# Fitting a nanobody to a cupredoxin-like domain

Our target was an EfeO-type cupredoxin-like domain-containing protein from Lactobacillales.

Target sequence: MNENKQTVNVTVAGGYQPSVIKLKQGVPAEINFKRINDQGCLDVVHSNELGFSEELPVNVTKTVQVPTDQAGEFGFSCGMDMFKGKVEVI

The site combined strand residues, including V44, H46, S53 and E55, with loops bearing D38, C41, D43, N48 and the stretch from G79 to M82. The binder was a nanobody, numbered here sequentially along its chain.

Starting sequence: QVQLQESGGGLVQPGGSLRLSCIASGRTSDIIHMGWFRQVPGKERTFVSGIRWSDGSPYYVNSVKGRFTISRDRAKNTVYLQMNSLKPEDTAVYYCAADGRYSTEPYWGQGTQVTVSS

The two are predicted to dock like this:
């Protein structure tokens, strides 16, 4: 890595892969979401705890910035909260 | 903001049917999805069914597929849940939910009780 930044790629297809994302506290982080099929409410990803909401067109990468200043577990989910993921900051 | 009002709950015998309705008001142009959750006392609210507002594409939790049908009327800003072949395990408070553009969490209605009992 040429930058001090954590980048995680999440494939969105019938859920999130990976569905649990582990990040280091205090290191800037981003998640790249890429939805590869059209299932349910997965055309939206949002998190109240992490402060983002993004529409995910198929085969378009959408990047969200993830705060890492607080250690803990923080949820994200699809638009109707049917599919869930989790960020663990350690 | 979006306001949601449910109706159509009630008491029904096993094998019976009910139709739930939910009308949305407020910033309804921001709605991307609408749908239904249910909650049994002492347990978390769980997803039942949803519909993408733009094209009417429905989706369901496996336990209700083939028994429940979600639909919408865009002109009335209303989502419906037709519940057929009802079972005692369908007993719950049913909540209307909506996902809006730029929202980090769904909007919720106040809930309507569905009771399936002999």
């Amino acid at each position: 890595m040429n930058e001090n930044k954590q980048t995680v790629n999440v494939t969105v297809a019938g859920g999130y892969q990976p569905s649990v994302i582990k990040l280091k506290q205090g290191v800037p982080a981003e998640i790249n979401f890429k939805r590869i099929n059209d299932q349910g409410c997965l055309d939206v990803v949002h998190s109240n705890e992490l402060g983002f909401s993004e529409e995910l067109p198929v085969n378009v990468t959408k990047t969200v910035q993830v705060p890492t200043d607080q250690a803990g577990e923080f949820g994200f989910s699809c638009g109707m909260d049917m599919f869930k993921g989790k960020v663990e900051v350690i | 903001q979006v306001q949601l009002q449910e109706s159509g709950g009630g008491l029904v015998q096993p094998g019976g049917s009910l139709r739930l309705s939910c009308i949305a008001s407020g910033r309804t142009s921001d709605i991307i999805h609408m749908g239904w959750f249910r909650q049994v006392p002492g347990k978390e609210r769980t997803f039942v069914s949803g519909i993408r507002w733009s094209d009417g594409s429905p989706y369901y939790v496996n336990s209700v597929k083939g028994r429940f049908t979600i639909s919408r009327d865009r002109a009335k800003n209303t989502v419906y849940l037709q519940m057929n072949s009802l079972k005692p395990e369908d007993t719950a408070v049913y909540y209307c939910a909506a996902d809006g553009r730029y929202s980090t969490e769904p909007y919720w209605g106040q809930g309507t009780q569905v009771t399936v009992s002999s």

Nothing was measured at the bench; every structure and binding effect is a computational prediction. Each variant was built on the template, meaning the best design up to that point, and compared with it.

## Contacts across the three CDRs

We begin with H33M+S103T. Binder H33 lay against target C41 and M80 and hydrogen-bonded to target D43, while S103 bonded through its backbone to target H46 and S53. The variant was predicted to associate far less readily than the template. It could not be placed reliably; methionine's inability to replace histidine's hydrogen bond is one possible reason.

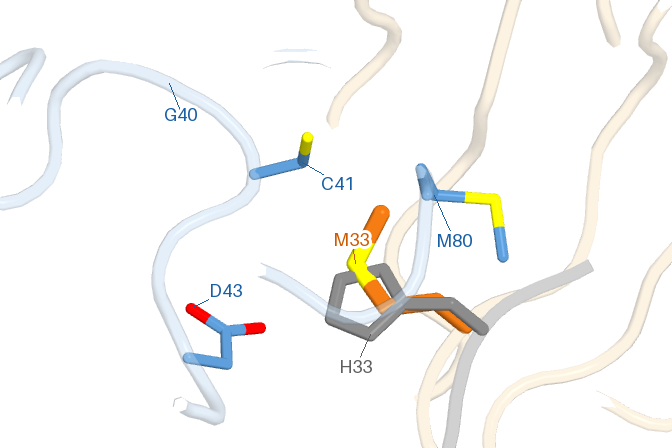
H33M near target C41, D43 and M80, with the old side chain gray, the new one orange and target residues blue. In every panel, a dashed line is a polar contact in that particular model; the text counts only contacts that most of the models share.

In R101Y+P106S, the outgoing arginine had formed a salt bridge with target E55, and the proline had rested on target D81. Owing to the pair, the modelled complex weakened. No dependable pose emerged, and either the missing charge or a loosened CDR3 could have been responsible.

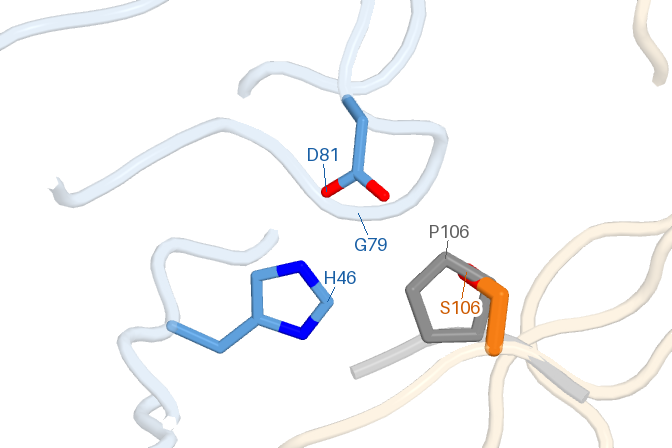
P106S beside target H46, G79 and D81.

Y59T+S103L replaced a CDR2 tyrosine covering target G40, C41 and M82, along with that same backbone-bonded serine. As a result, much predicted affinity was lost. The pose was uncertain, though threonine plausibly covered too little surface, or leucine needed too much room.

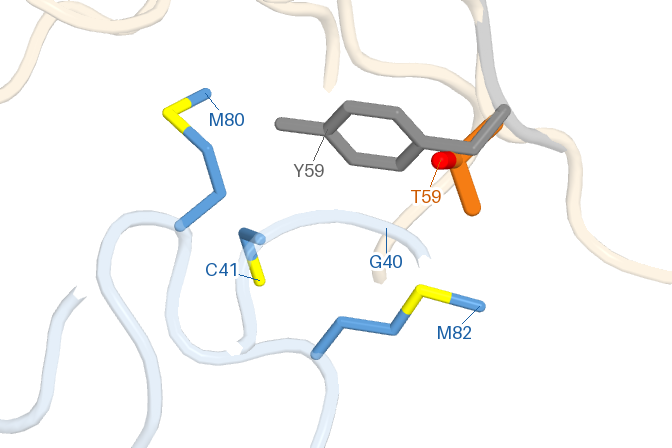
Y59T, laid onto the template's pose, near target G40, C41, M80 and M82.

## CDR3 and the surface around target H46

Y102G removed a ring that had only grazed target S53. For this variant we expected stronger binding, and it became the template. Glycine grazed S53 too, so contacts don't explain the gain; perhaps its flexibility let the loop settle more comfortably.

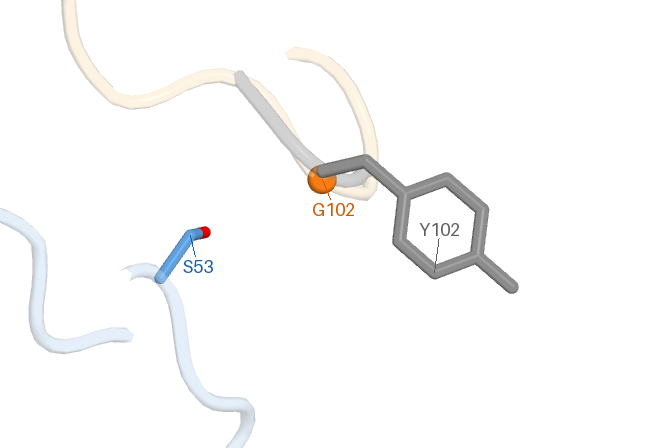
Y102G next to target S53.

Next came T104S+E105I. Both original residues touched target N48, with T104 hydrogen-bonding to it through backbone and side chain alike. According to the structural model, the pair decreased binding. I105 still met N48, but S104 lost the packing and the backbone bond, and binder P106 left target D81. Serine may have been too small to seat this stretch.

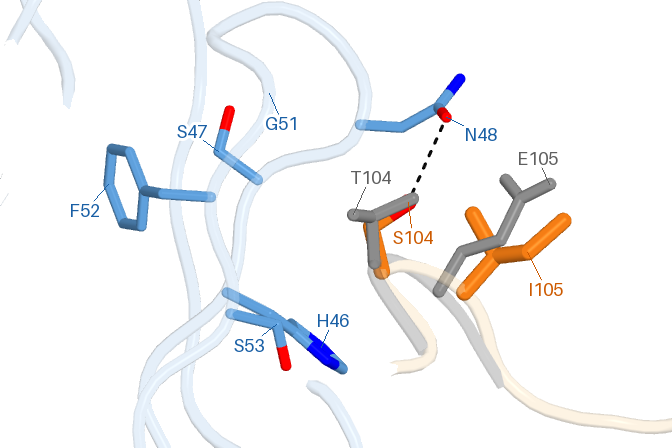
T104S+E105I along target H46, S47 and N48.

D99I+P106L changed an aspartate lying against target G79 and the proline on target D81. This variant was predicted to associate more readily, and both substitutions were carried forward. I99 reached target H46 as well as G79, L106 added target M80, and the backbone bond to H46 passed from binder S103 to T104. Greater hydrophobic coverage probably helped, as might removing a negative charge near an acidic surface.

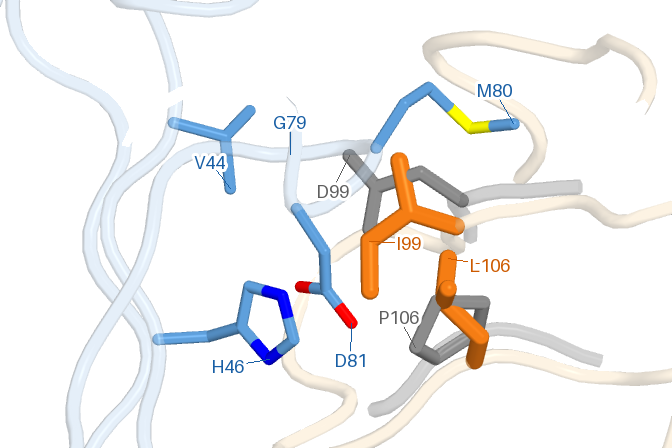
D99I+P106L among target H46, G79, M80 and D81.

In M34F+E105T, the methionine had only brushed target M80, and the glutamate had leaned on target N48. With these changes, the modelled complex held about as well as before, so the template stayed. Both new residues repeated the old contacts, suggesting tolerant positions, while binder I99 traded target H46 for M80 and L106 left target D81.

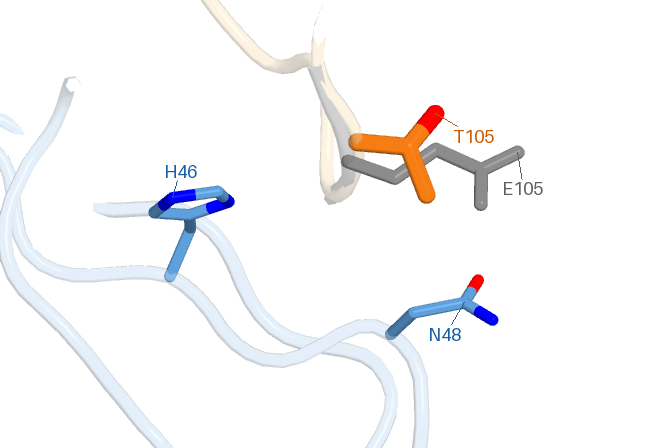
E105T near target H46 and N48.

A97V+S103G altered an alanine at the fringe of target M80 and the serine whose backbone held target S53. Predicted affinity fell as a result. V97 now met M80, and G103 bonded to both target H46 and S53, yet binder F47 lost M80 and T104 lost target G51 and F52. The new contacts seem to have displaced useful ones.

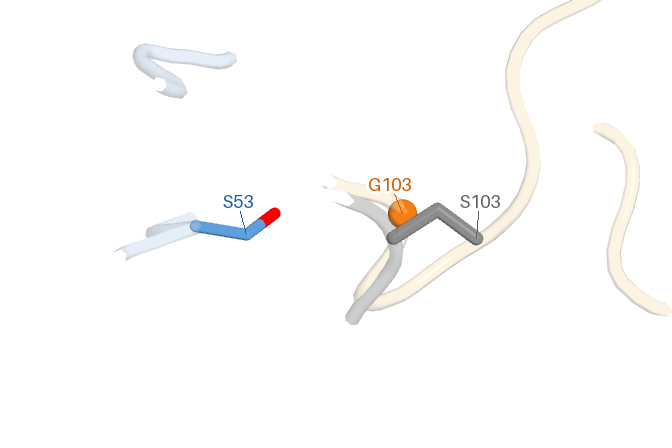
S103G beside target S53.

## CDR1 and CDR2 around target C41

H33K+R101K put lysines in place of the histidine bonded to target D43 and the arginine paired with target E55. Here we expected far weaker binding. The model found no convincing arrangement, although lysine could in principle pair with either acid. Side-chain shape may therefore have mattered beyond charge.

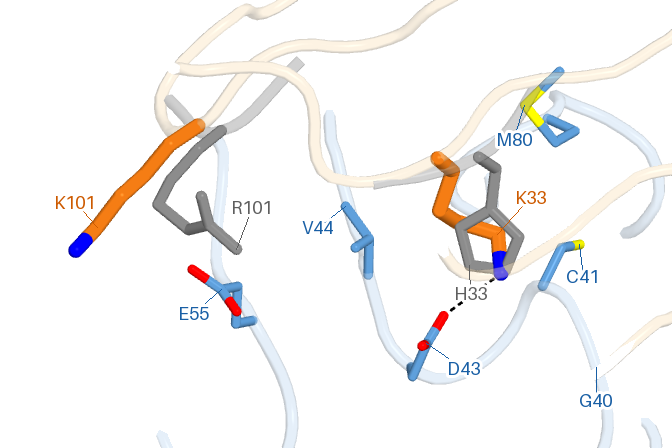
H33K+R101K facing target C41, D43, E55 and M80.

Y59S, on its own, replaced the ring lying over target G40 and C41. In the model, it decreased binding. Serine made only glancing contact with target G40 and M82, so the tyrosine's broad face was probably valuable.

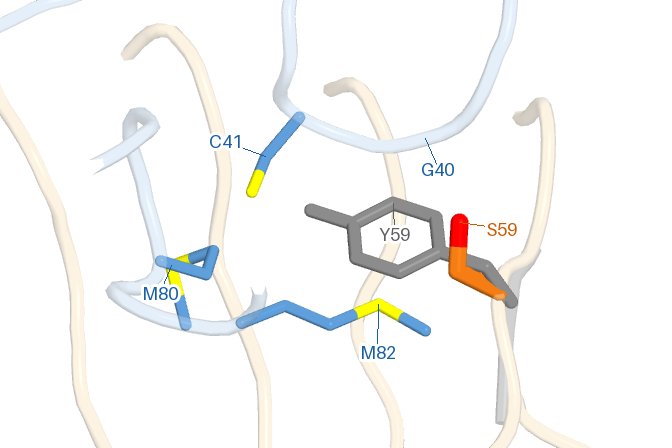
Y59S near target G40, C41, M80 and M82.

I32Y+H33Y changed neighbours in CDR1: I32 touched target V44 and E55, and H33 sat among target C41, D43 and M80. The variant was predicted to associate far less readily. Both tyrosines hydrogen-bonded to D43, but position 32 lost E55 and binder Y59 lost C41. The larger rings may have crowded the site.

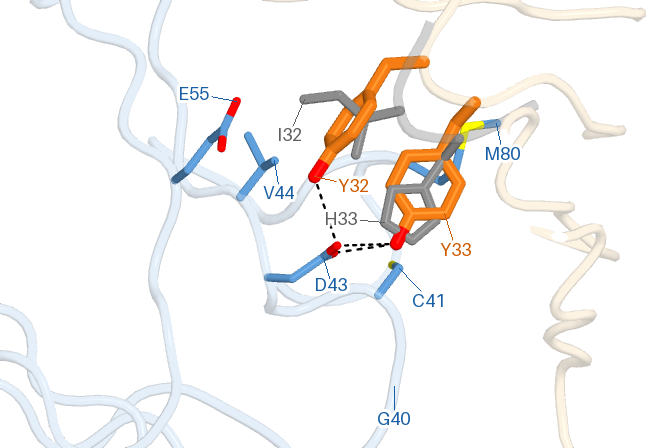
I32Y+H33Y around target C41, D43, V44, E55 and M80.

## The CDR3 backbone and surrounding side chains

T104E replaced a threonine that hydrogen-bonded to target H46 and N48 and nestled against N48, G51 and F52. The modelled complex remained about as stable, and threonine was retained. Glutamate kept the backbone bonds and the packing but dropped the side-chain bond to N48, which was apparently dispensable.

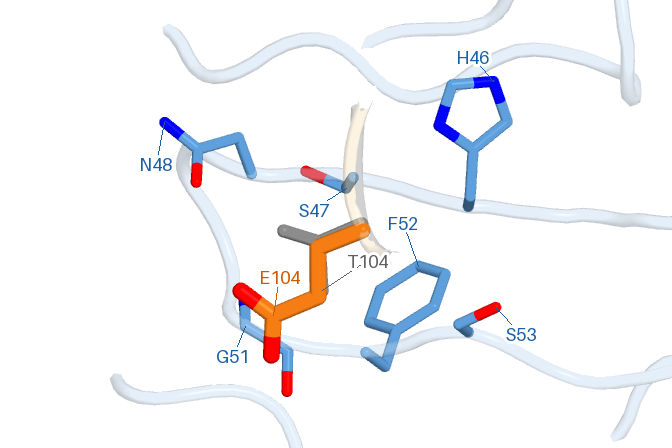
T104E alongside target H46, N48, G51 and F52.

Y59L+R101Y exchanged the tyrosine on target G40 and C41 and the arginine bridging to target E55. The result was a large loss of predicted affinity. L59 touched target G40 and M82 but missed C41, while Y101 met E55 without a salt bridge. Either loss could have contributed.

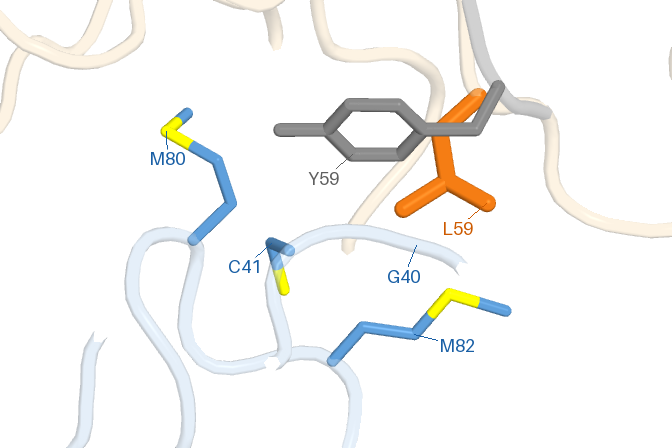
Y59L by target G40, C41, M80 and M82.

In G35V+S103G, the original glycine had skimmed target M80, and the serine's backbone had bonded to target S53. We expected much weaker binding from this variant. No trustworthy pose was obtained; valine may have lacked room, or the new glycine may have left CDR3 too mobile.

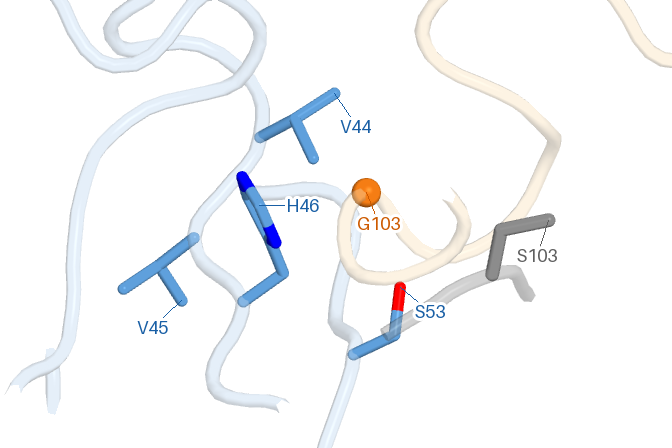
S103G, laid onto the template's pose, near target V44, H46 and S53.

H33Y+I99F replaced the histidine bonded to target D43 and the isoleucine against target H46 and G79. According to the model, binding decreased sharply. Y33 kept the D43 bond and F99 additionally reached target V44, but binder I32 lost target E55 and Y59 lost target C41. Those same losses had accompanied the earlier Y33 variant, again suggesting crowding.

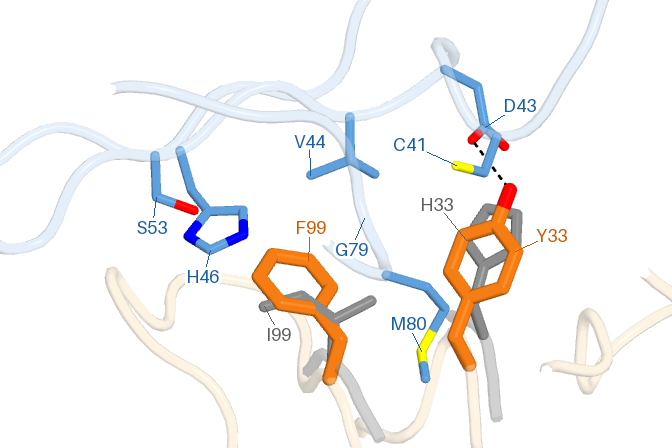
H33Y+I99F among target D43, V44, H46, G79 and M80.

G102Y+T104I restored tyrosine at a position just skirting target S53 and replaced the threonine on target N48, G51 and F52. The variant was predicted to associate less readily. I104 kept the backbone bonds but lost G51 and the side-chain bond to N48, while Y102 again hardly engaged the target. The earlier gain from Y102G makes the tyrosine a plausible culprit, though not a proven one.

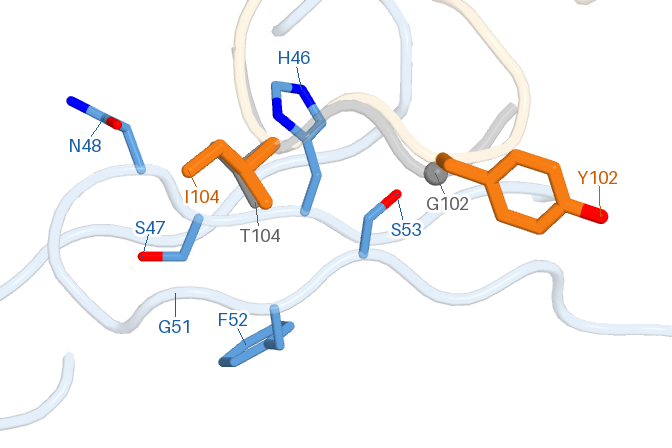
G102Y+T104I along target H46, N48, G51, F52 and S53.

L106P returned proline to a position where leucine covered target M80 and D81. Owing to this single substitution, the modelled complex weakened greatly. Proline made no consistent target contact, and binder I32 slipped off target E55. Leucine's reach, or its freer backbone, therefore seemed important in this template.

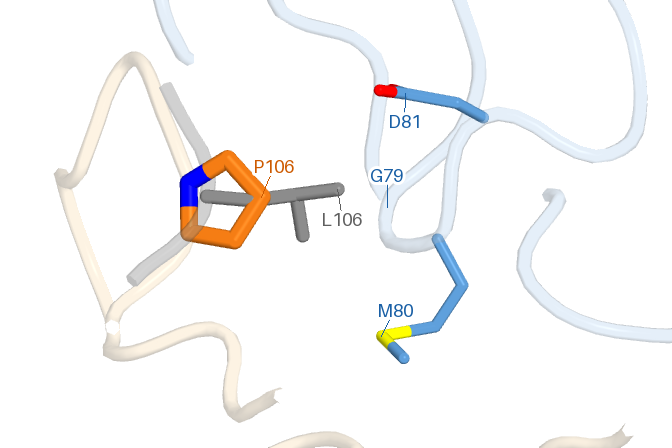
L106P opposite target G79, M80 and D81.

I32L+S103A changed the isoleucine on target V44 and E55 and the serine whose backbone held target S53. As a result, predicted affinity was gained, and both substitutions were kept. The new residues had the same partners as the old, so contacts don't explain the improvement, and neither can take sole credit. The S53 bond, being a backbone bond, needed no serine hydroxyl.

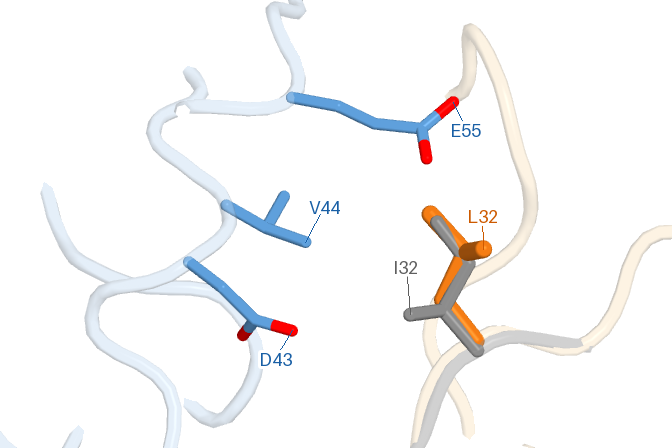
I32L near target D43, V44 and E55.

## The assembled interface

That variant was the best overall, combining I32L+D99I+Y102G+S103A+P106L. It had a confidently modelled interface and was predicted to bind far better than the starting nanobody.

Final sequence: QVQLQESGGGLVQPGGSLRLSCIASGRTSDILHMGWFRQVPGKERTFVSGIRWSDGSPYYVNSVKGRFTISRDRAKNTVYLQMNSLKPEDTAVYYCAAIGRGATELYWGQGTQVTVSS

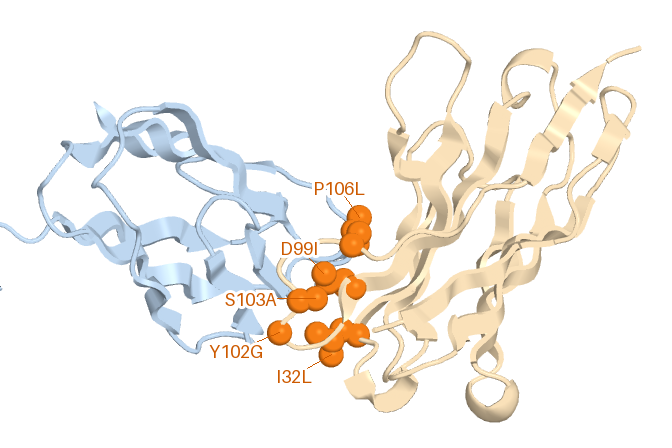
The final complex, with the target pale blue, the binder pale orange and side chains that differ from the start as orange spheres.

So what does this target want? The predictions favor hydrophobic coverage around target M80, supplied by binder F37, F47, Y59 and especially L106, with I99 against target H46 and G79. They favor Y59's broad ring over target G40 and C41, and an aliphatic residue at binder 32 against target V44.

The target's acids were met by binder H33 at D43, R52 at D38 and D43, and R101 at E55. R52 was never varied, and H33 and R101 changed only alongside other substitutions, but every such variant fared worse.

Along CDR3, the predictions favor glycine at 102, a small residue such as alanine at 103, and backbone bonds from 103 and 104 to target S53, H46 and N48. Position 104 accepted threonine or glutamate, both of which preserved its packing. The things to avoid are proline at 106, a smaller residue at 59 and, more tentatively, tyrosine at 33 or other added bulk that makes new contacts at the expense of established ones.